# A nanobody against a Mytilus RNase H-like protein

The binder covered a surface made of short strands, nearby helical turns and loops, including a proline-rich stretch near the target's C-terminus. The target was a reverse transcriptase RNase H-like domain-containing protein from Mytilus, possibly a single domain of it. All structures and outcomes here were predicted by a model, and none was checked by experiment.

Target sequence: MRVIIPGRSFISYLLNIAHSVKELHHHVTLNSSCKNDLLLWHKFLDQWNGISFFIDDNIVNASDFDLYTDAASTVGFGGYFKNRWFQALWPVEMKLDTELSLSMAYMELYPIVIAAIIWGNEWSGNRILFHCDNMATVLIIKKGRSKSLEIMRLMRRLTWCSAKYNVIIYATHVAGKCNTIADALSRLQMDRSRQLCPTASVEPCHCPPHSEILWN

Starting nanobody: QVQLVESGGGVVQPGRSLRLSCAASGSISSIVVMGWYRQAPGKQRELVASIYIESGIKNYADSVKGRFTISRDNSKNTMYLQMNSLKPEDTAVYYCYAHSLETDSSGNPVVDLYWGQGTQVTVSS

Predicted structure:
């Protein structure tokens, strides 16, 4: 059994806090962010059954399920999985911060995290292949890390979903011309999306609010 | 150009109800989403509820689910927020907002954001 530790960035963060408290031996007041991270670590350990969540012979041999997502930087994002779909405009909160310029990699990663929140429970015991037309995003998912603090907040959320649902997550590059359903959804082009996939469900899946993406 | 006018704010006791209204005028055919944000003193502006015009999908903040209902009257281009079982924590300025899907001069899609002026809701004993 081969073990890869998902959530390495999350575990590293908690270990740094633990070393800081251990070395001081004094009254240390944890801020609310540190308390929240410790609570998430506790939940992770309670759910971990001592069997690898990350690479399991059964999971590695399971059939891949294909996830398609896309982002349109001036409009929104969308996702498609087994005839079910979601689409949304970018949260207003992301536009209110005029001093923050979000990268394309962040915008492409956002719908992947949304999909994991919406459908992750259904993915348990399977491999989920993310088809993404942004190579920077593919590499971030593959390595599990980024120097961007904002991207790492999304990656920690994605890694938590992977651990919680016992899912192997892969990403691969797809040319934008081959991601037509997700592109149409990201632009709110409903007539186009219906023509491209007439068997898709009548009702979309609800996207969680931005506050749920950031662990609150 | 889209203009949004809110009404219905006021002072009420806990447990009572209010209904906010938002009338849209101008280039309303391009509106794809309408909804409400609120901002309490010293806090960030937060989403309360939204509705996607074409799909009819409604979204609610967890803090208001089951108590608030968003709806829209297509004939009057008016959106409503029914606020039941109000709590002191609901005290805030409530802003109507709308997204319009438009095309820039280069033919690229772009979403514009419009806000109302806000209406005060105060819940106190």
């Amino acid at each position: 059994m081969r073990v890869i530790i998902p959530g390495r960035s999350f575990i590293s963060y908690l270990l740094n806090i633990a070393h800081s408290v251990k070395e001081l031996h004094h009254h240390v007041t944890l801020n609310s962010s540190c308390k929240n991270d410790l609570l998430l670590w506790h939940k992770f350990l309670d759910q971990w059954n001592g069997i690898s969540f990350f690479i399991d012979d059964n999971i590695v041999n399971a059939s891949d399920f294909d996830l398609y997502t896309d982002a349109a930087s001036t409009v929104g994002f969308g996702g498609y999985f087994k005839n079910r779909w979601f689409q949304a405009l970018w949260p207003v909160e992301m536009k209110l911060d005029t001093e923050l310029s979000l990268s394309m990699a962040y915008m492409e990663l956002y719908p992947i995290v949304i999909a994991a929140i919406i459908w992750g429970n259904e993915w348990s015991g399977n491999r989920i292949l993310f088809h993404c037309d942004n190579m920077a995003t593919v590499l971030i998912i593959k390595k599990g890390r980024s120097k961007s603090l904002e991207i790492m907040r999304l990656m920690r959320r994605l890694t938590w979903c992977s651990a919680k649902y016992n899912v192997i997550i892969y990403a691969t590059h797809v040319a934008g011309k081959c991601n037509t359903i997700a592109d149409a959804l990201s632009r709110l082009q409903m007539d186009r999306s219906r023509q491209l996939c007439p068997t898709a469900s009548v009702e979309p899946c609800h996207c969680p609010p931005h506050s749920e993406i950031l662990w609150n | 150009q889209v203009q949004l006018v809110e009404s219905g704010g006021g002072v009420v006791q806990p447990g009572r109800s209010l209904r906010l209204s938002c009338a849209a005028s101008g280039s309303i055919s391009s509106i794809v989403v309408m909804g409400w944000y609120r901002q309490a003193p010293g806090k960030q502006r937060e989403l309360v509820a939204s509705i996607y015009i074409e799909s009819g999908i409604k979204n609610y903040a967890d803090s208001v689910k089951g108590r608030f209902t968003i709806s829209r009257d297509n004939s009057k281009n008016t959106m409503y927020l029914q606020m039941n079982s109000l709590k002191p924590e609901d005290t805030a300025v409530y802003y109507c907002y709308a997204h319009s899907l438009e095309t820039d001069s280069s033919g690229n899609p772009v979403v514009d954001l419009y806000w109302g002026q806000g209406t005060q809701v105060t819940v106190s004993s």

Residues are numbered sequentially along each chain, without an antibody numbering scheme. Each round altered the incumbent, the best design up to that point, and was judged against it.

## Round 1: V111G

Val111, in the binder's CDR3, lay against target Val75 and Leu89 and shared a backbone hydrogen bond with Thr74. Glycine was predicted to be strongly deleterious, and the starting design stayed. The model could not place the variant reliably. Removing the side chain probably cost nonpolar contact and loosened the loop.

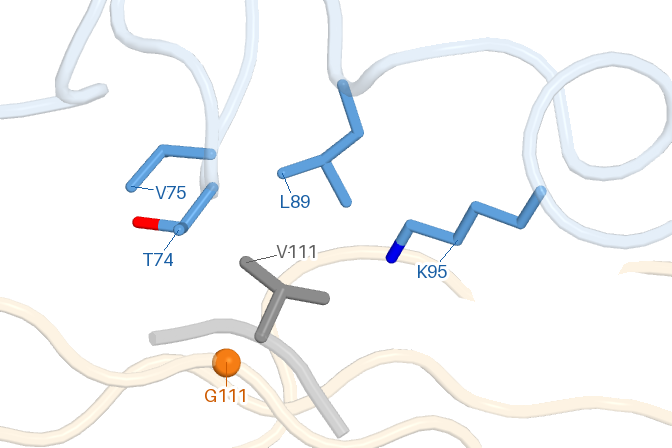
V111G near Thr74, Val75, Leu89 and Lys95, with the old side chain gray, the new one orange and target residues blue. Each close-up shows one of several predicted models, with close polar atoms joined by dashes; the description keeps to bonds found in a majority of the models.

## Round 2: I57L and L113F

The binder's Ile57, in CDR2, touched target Pro204 and His206, while its Leu113, in CDR3, met Val92. Predicted binding was greatly reduced, and both changes were dropped. No dependable complex emerged, and the loss could not be assigned to either change alone.

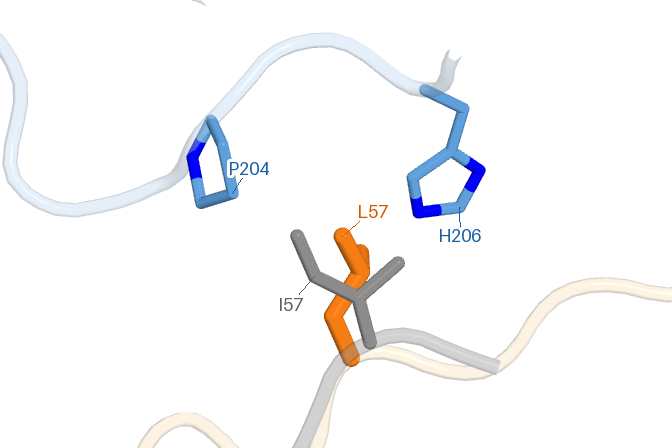
I57L beside target Pro204 and His206.

## Round 3: V111L

Leucine lengthened the binder side chain resting on target Val75 and Leu89. This was computed to be highly unfavorable, so valine remained. The binding arrangement became uncertain, perhaps because a longer side chain could not fit while the backbone stayed close to Thr74.

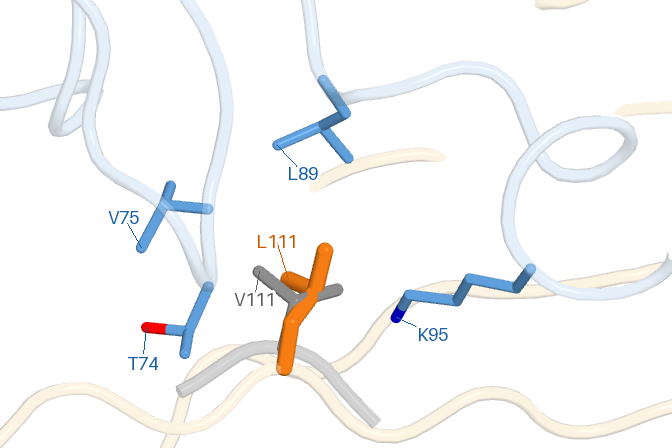
V111L among target Thr74, Val75, Leu89 and Lys95.

## Round 4: I57V

Valine shortened binder Ile57, which contacted target Pro204 and His206. The change was predicted to be neutral and was not kept. Val57 still reached Pro204 but no longer His206, suggesting that isoleucine's contact with the histidine contributed little.

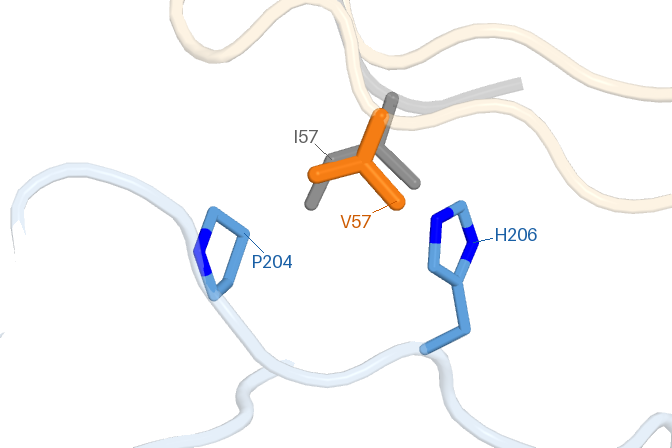
I57V next to target Pro204 and His206.

## Round 5: V32I

Val32, in the binder's CDR1, leaned on target Leu188. With isoleucine the nanobody was less likely to bind, by the model, and the incumbent stood. The extra carbon may have crowded the site, but no reliable structure was available to show it.

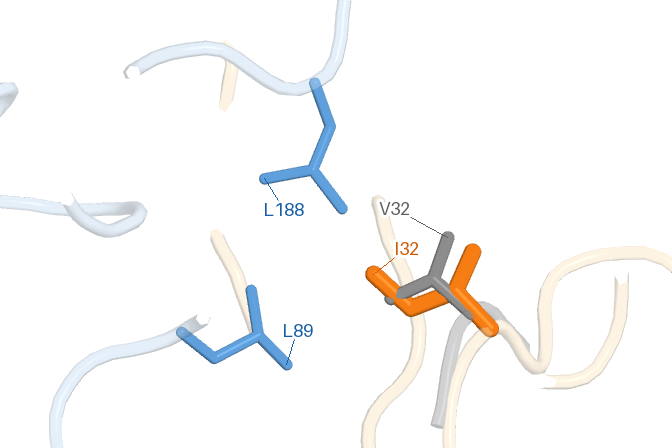
V32I near target Leu89 and Leu188.

## Round 6: H99Q and N108R

Within the binder's CDR3, His99 lay on target Leu89, and Asn108 had no consistent partner. Predicted binding was improved, and the double variant became the incumbent. Gln99 kept the Leu89 contact, while Arg108 likewise found no lasting partner. These contacts did not explain the gain, and neither change was tested alone.

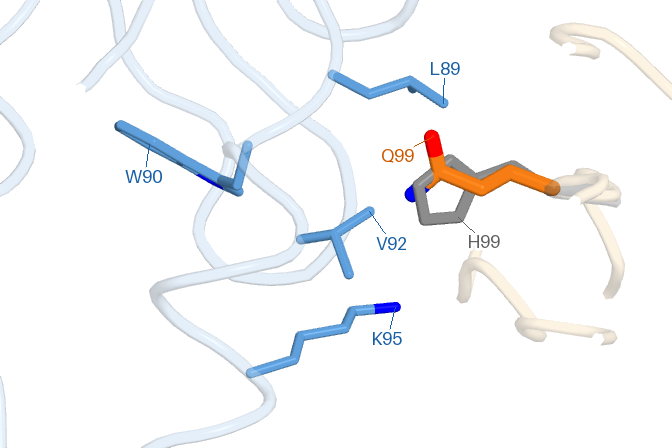
H99Q with target Leu89, Trp90, Val92 and Lys95.

## Round 7: V111A

In the new incumbent, binder Val111 touched target Val75 and Leu89, and its backbone hydrogen-bonded to Lys95. Alanine was predicted to be beneficial and was carried forward.

Ala111 gave up the nonpolar contacts but kept the Lys95 bond and restored backbone pairing with Thr74. Elsewhere, binder Val32 replaced Val33 against Leu89, Arg45 met Leu96, and Gln99 hydrogen-bonded to Lys95. A methyl group probably let the loop settle closer without glycine's flexibility.

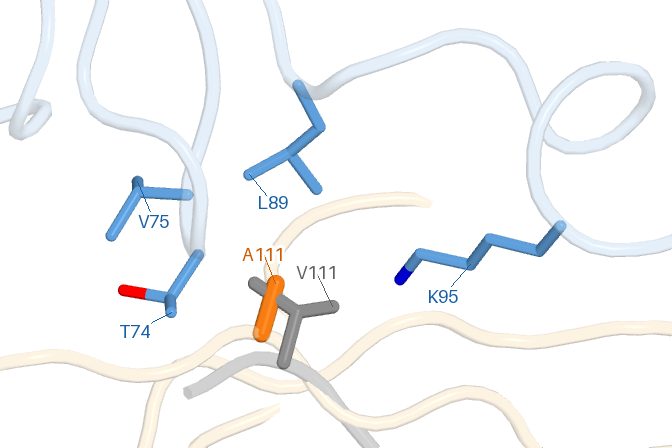
V111A amid target Thr74, Val75, Leu89 and Lys95.

## Round 8: L101F

Leu101, in the binder's CDR3, rested on target Val75. Phenylalanine sharply reduced predicted binding and was discarded. The model settled on no trustworthy arrangement, possibly because the rigid ring did not fit the space leucine had occupied.

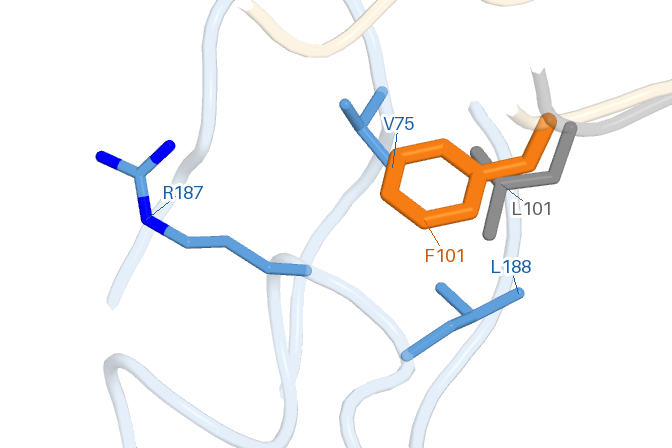
L101F near target Val75, Arg187 and Leu188.

## Round 9: N59R

Asn59, in the binder's CDR2, lay against target His206 and hydrogen-bonded to it. Arginine was computed to be very unfavorable, leaving the incumbent in place.

Arg59 still touched His206 and bonded to the backbones of Gln87 and Cys207. However, binder Lys58 lost its backbone bond to His206, and Gln99 lost its bond to Lys95. The long side chain may have shifted the whole nanobody, at a cost its new contacts did not repay.

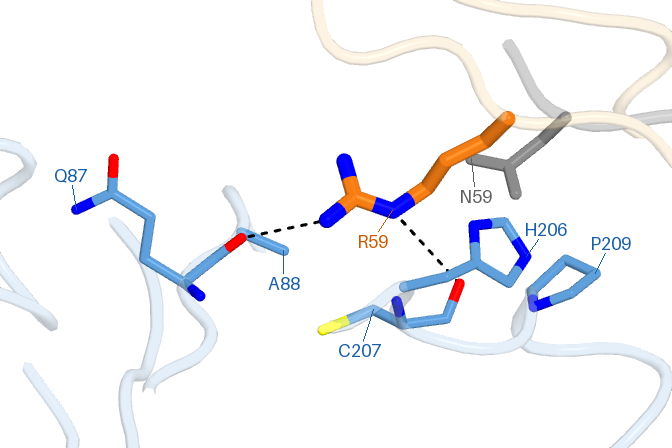
N59R with target Gln87, His206, Cys207 and Pro209.

## Round 10: A111S

Serine added a hydroxyl to binder Ala111, whose backbone bonded to target Thr74 and Lys95. The change was predicted to be deleterious, so alanine stayed.

Ser111 kept those bonds and added its own to Lys95. Binder Gln99 switched from Lys95 to the Trp90 backbone, and Arg45 left Leu96. The hydroxyl may have competed with Gln99 for the lysine, while being costly to strip of water.

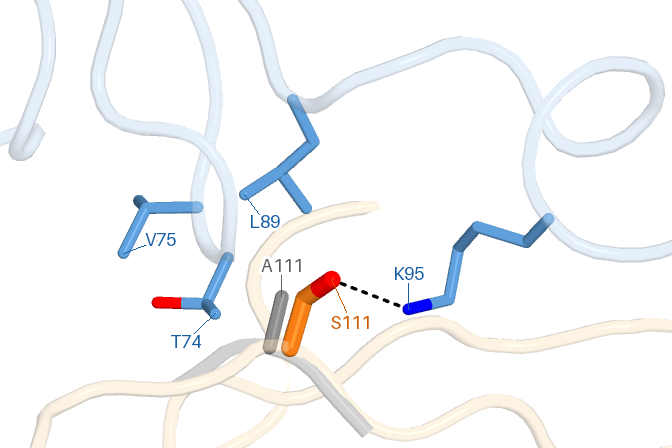
A111S beside target Thr74, Val75, Leu89 and Lys95.

## Round 11: L113Y

Binder Leu113 now sat against target Val92 and Lys95. Tyrosine made binding far less likely, by the model, and was not adopted.

Tyr113 retained those neighbors and hydrogen-bonded to the Trp90 backbone, as did binder Gln99. Yet both Gln99 and Ala111 lost their bonds to Lys95, suggesting that the ring disturbed the network around the lysine. Bulk here might also have mattered in round 2.

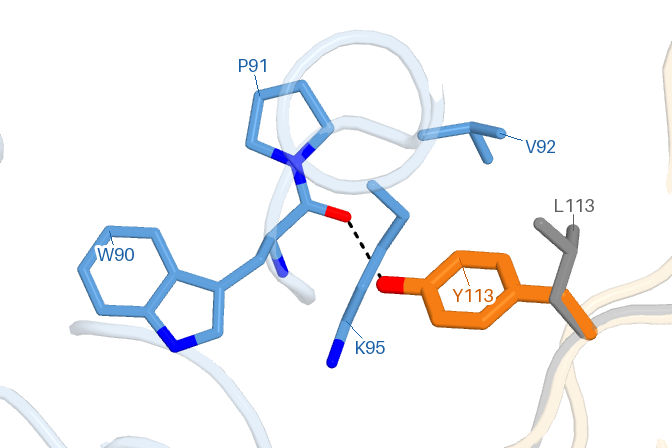
L113Y near target Trp90, Pro91, Val92 and Lys95.

## Round 12: T103K

Thr103, in the binder's CDR3, made no persistent contact with the target. With lysine, predicted binding was essentially unchanged, and threonine was retained. Lys103 also stayed clear of the target. Binder Arg45 slipped off Leu96 and Asn59 no longer nestled against His206, so those contacts seemed dispensable.

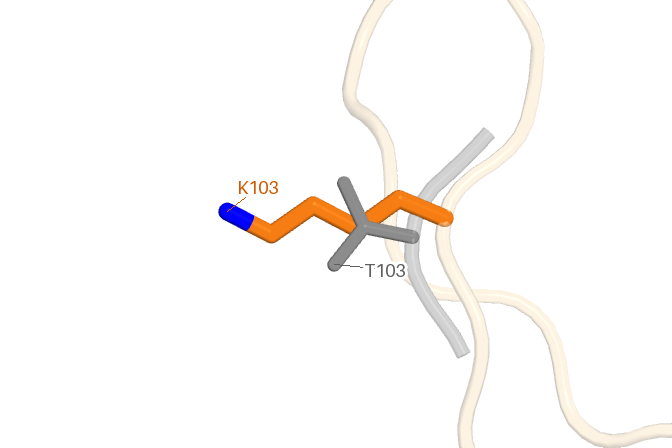
T103K, with no target residue close enough to be drawn.

## Round 13: P109H and A111W

Binder Pro109 touched target Val75 and bonded through its backbone to Thr74, while the Ala111 backbone engaged Thr74 and Lys95. Together the changes were computed to be severely unfavorable, and neither was kept. The complex could not be modelled reliably. Tryptophan might have overfilled the site, or losing proline might have relaxed the loop; this round could not separate the two.

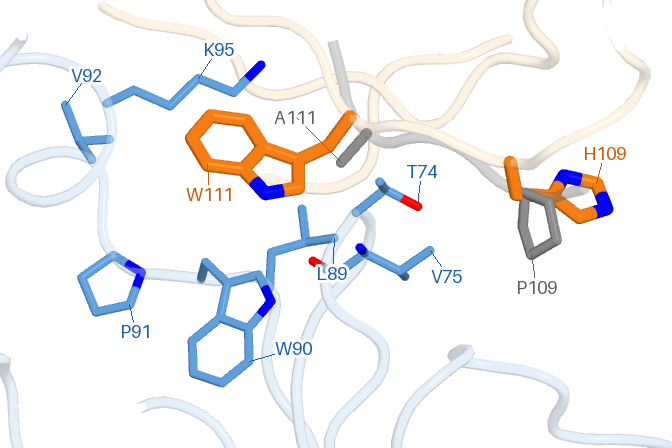
P109H and A111W near target Thr74, Val75, Leu89 and Lys95.

## Round 14: N59D

Aspartate placed a negative charge where binder Asn59 touched and hydrogen-bonded to target His206. The predicted effect was neutral, so asparagine remained. Asp59 only grazed His206, Cys207 and Pro209, and binder Arg45 left Leu96. Alongside the arginine result, this suggested that compactness mattered more here than the histidine bond.

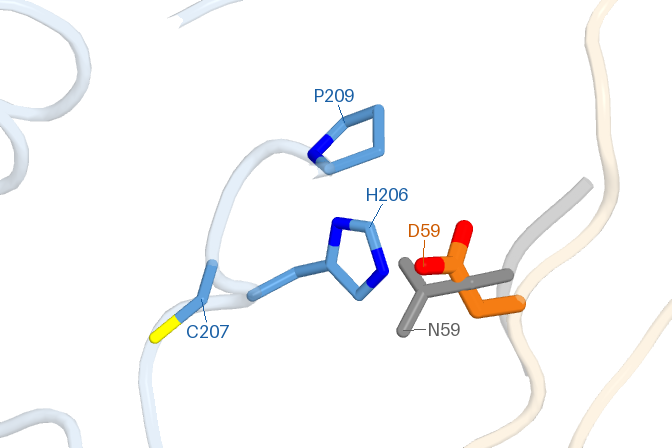
N59D beside target His206, Cys207 and Pro209.

## Round 15: Y52E and V110I

Tyr52, in the binder's CDR2, covered target Ala88 and hydrogen-bonded to the Leu89 backbone, while Val110 in CDR3 touched Thr74. The pair was predicted to be strongly deleterious and was set aside.

Glu52 had no stable partner, and Ile110 merely brushed Thr74 and Val75. Binder Ile57, Lys58 and Arg45 also lost contacts with Pro204, His206 and Leu96, respectively. Removing the aromatic ring was a plausible cause, although neither change was isolated.

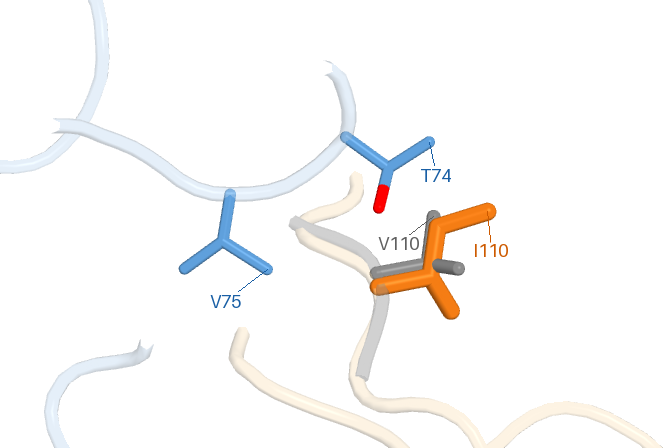
V110I next to target Thr74 and Val75.

## Round 16: I57Q

Glutamine put an amide in place of binder Ile57, which lay on target Pro204 and His206. The change was computed to be favorable, and this variant became the incumbent.

Gln57 stayed against His206 and hydrogen-bonded to the backbones of Cys205 and Cys207. Binder Asn59 moved toward Pro209 and also bonded to the Cys207 backbone, while Gln99 gained contact with Val92. The amide probably satisfied exposed backbone groups that neither isoleucine nor valine could bond to.

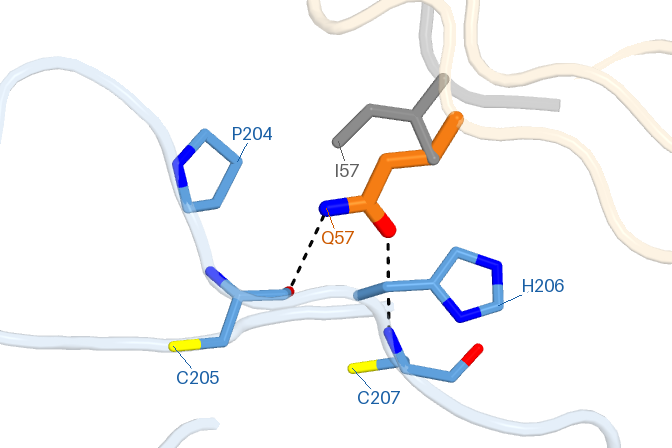
I57Q along target Pro204, Cys205, His206 and Cys207.

## Round 17: Q99L

Binder Gln99 touched target Leu89 and Val92 and hydrogen-bonded to Lys95 and the Trp90 backbone. Leucine greatly reduced predicted binding, so glutamine stayed. No credible placement was found. Despite the nonpolar neighbors, the site probably needed hydrogen bonding, which glutamine and the original histidine could offer but leucine could not.

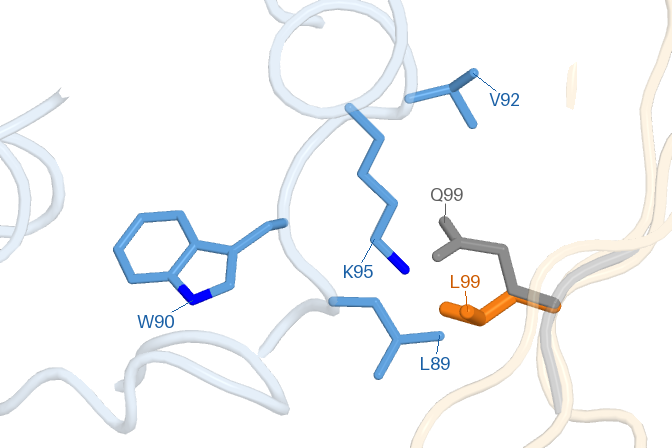
Q99L laid onto the earlier design's pose, with target Leu89, Trp90, Val92 and Lys95.

## The resulting design

The best design came from round 16 and carried I57Q, H99Q, N108R and V111A. Its predicted binding was greatly improved over the start, and its interface was modelled with confidence.

Final sequence: QVQLVESGGGVVQPGRSLRLSCAASGSISSIVVMGWYRQAPGKQRELVASIYIESGQKNYADSVKGRFTISRDNSKNTMYLQMNSLKPEDTAVYYCYAQSLETDSSGRPVADLYWGQGTQVTVSS

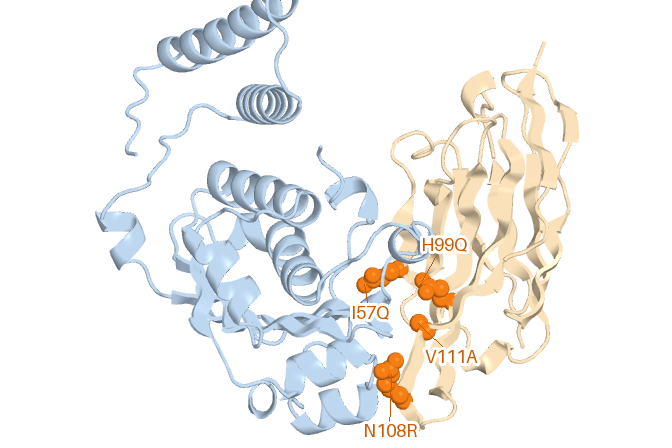
The final complex, with the target pale blue, the binder pale orange and side chains that differ from the start as orange spheres.

## What the predictions favored on this target

The modelled interface centered on target Leu89, Val92 and Lys95. Binder Val32, Gln99 and Ala111 covered Leu89, while Tyr37, Tyr97, Leu113 and Trp115 surrounded Val92. Binder Tyr52 met Ala88, and Leu101 and Pro109 met Val75. Several of these positions were never varied alone, so their importance was inferred from contacts.

The predictions favored alanine at binder position 111, small and nonpolar, with its backbone bonding to target Thr74 and Lys95. They favored a polar side chain at 99, glutamine at 57 to engage the backbone around target His206, and a compact residue at 59. Valine at 32 and leucine at 101 and 113 fared better than larger replacements.

They disfavored added bulk at those nonpolar sites, glycine or serine at 111, arginine at 59 and leucine at 99. New hydrogen bonds did not help predicted binding when they came at the expense of the network around target Lys95.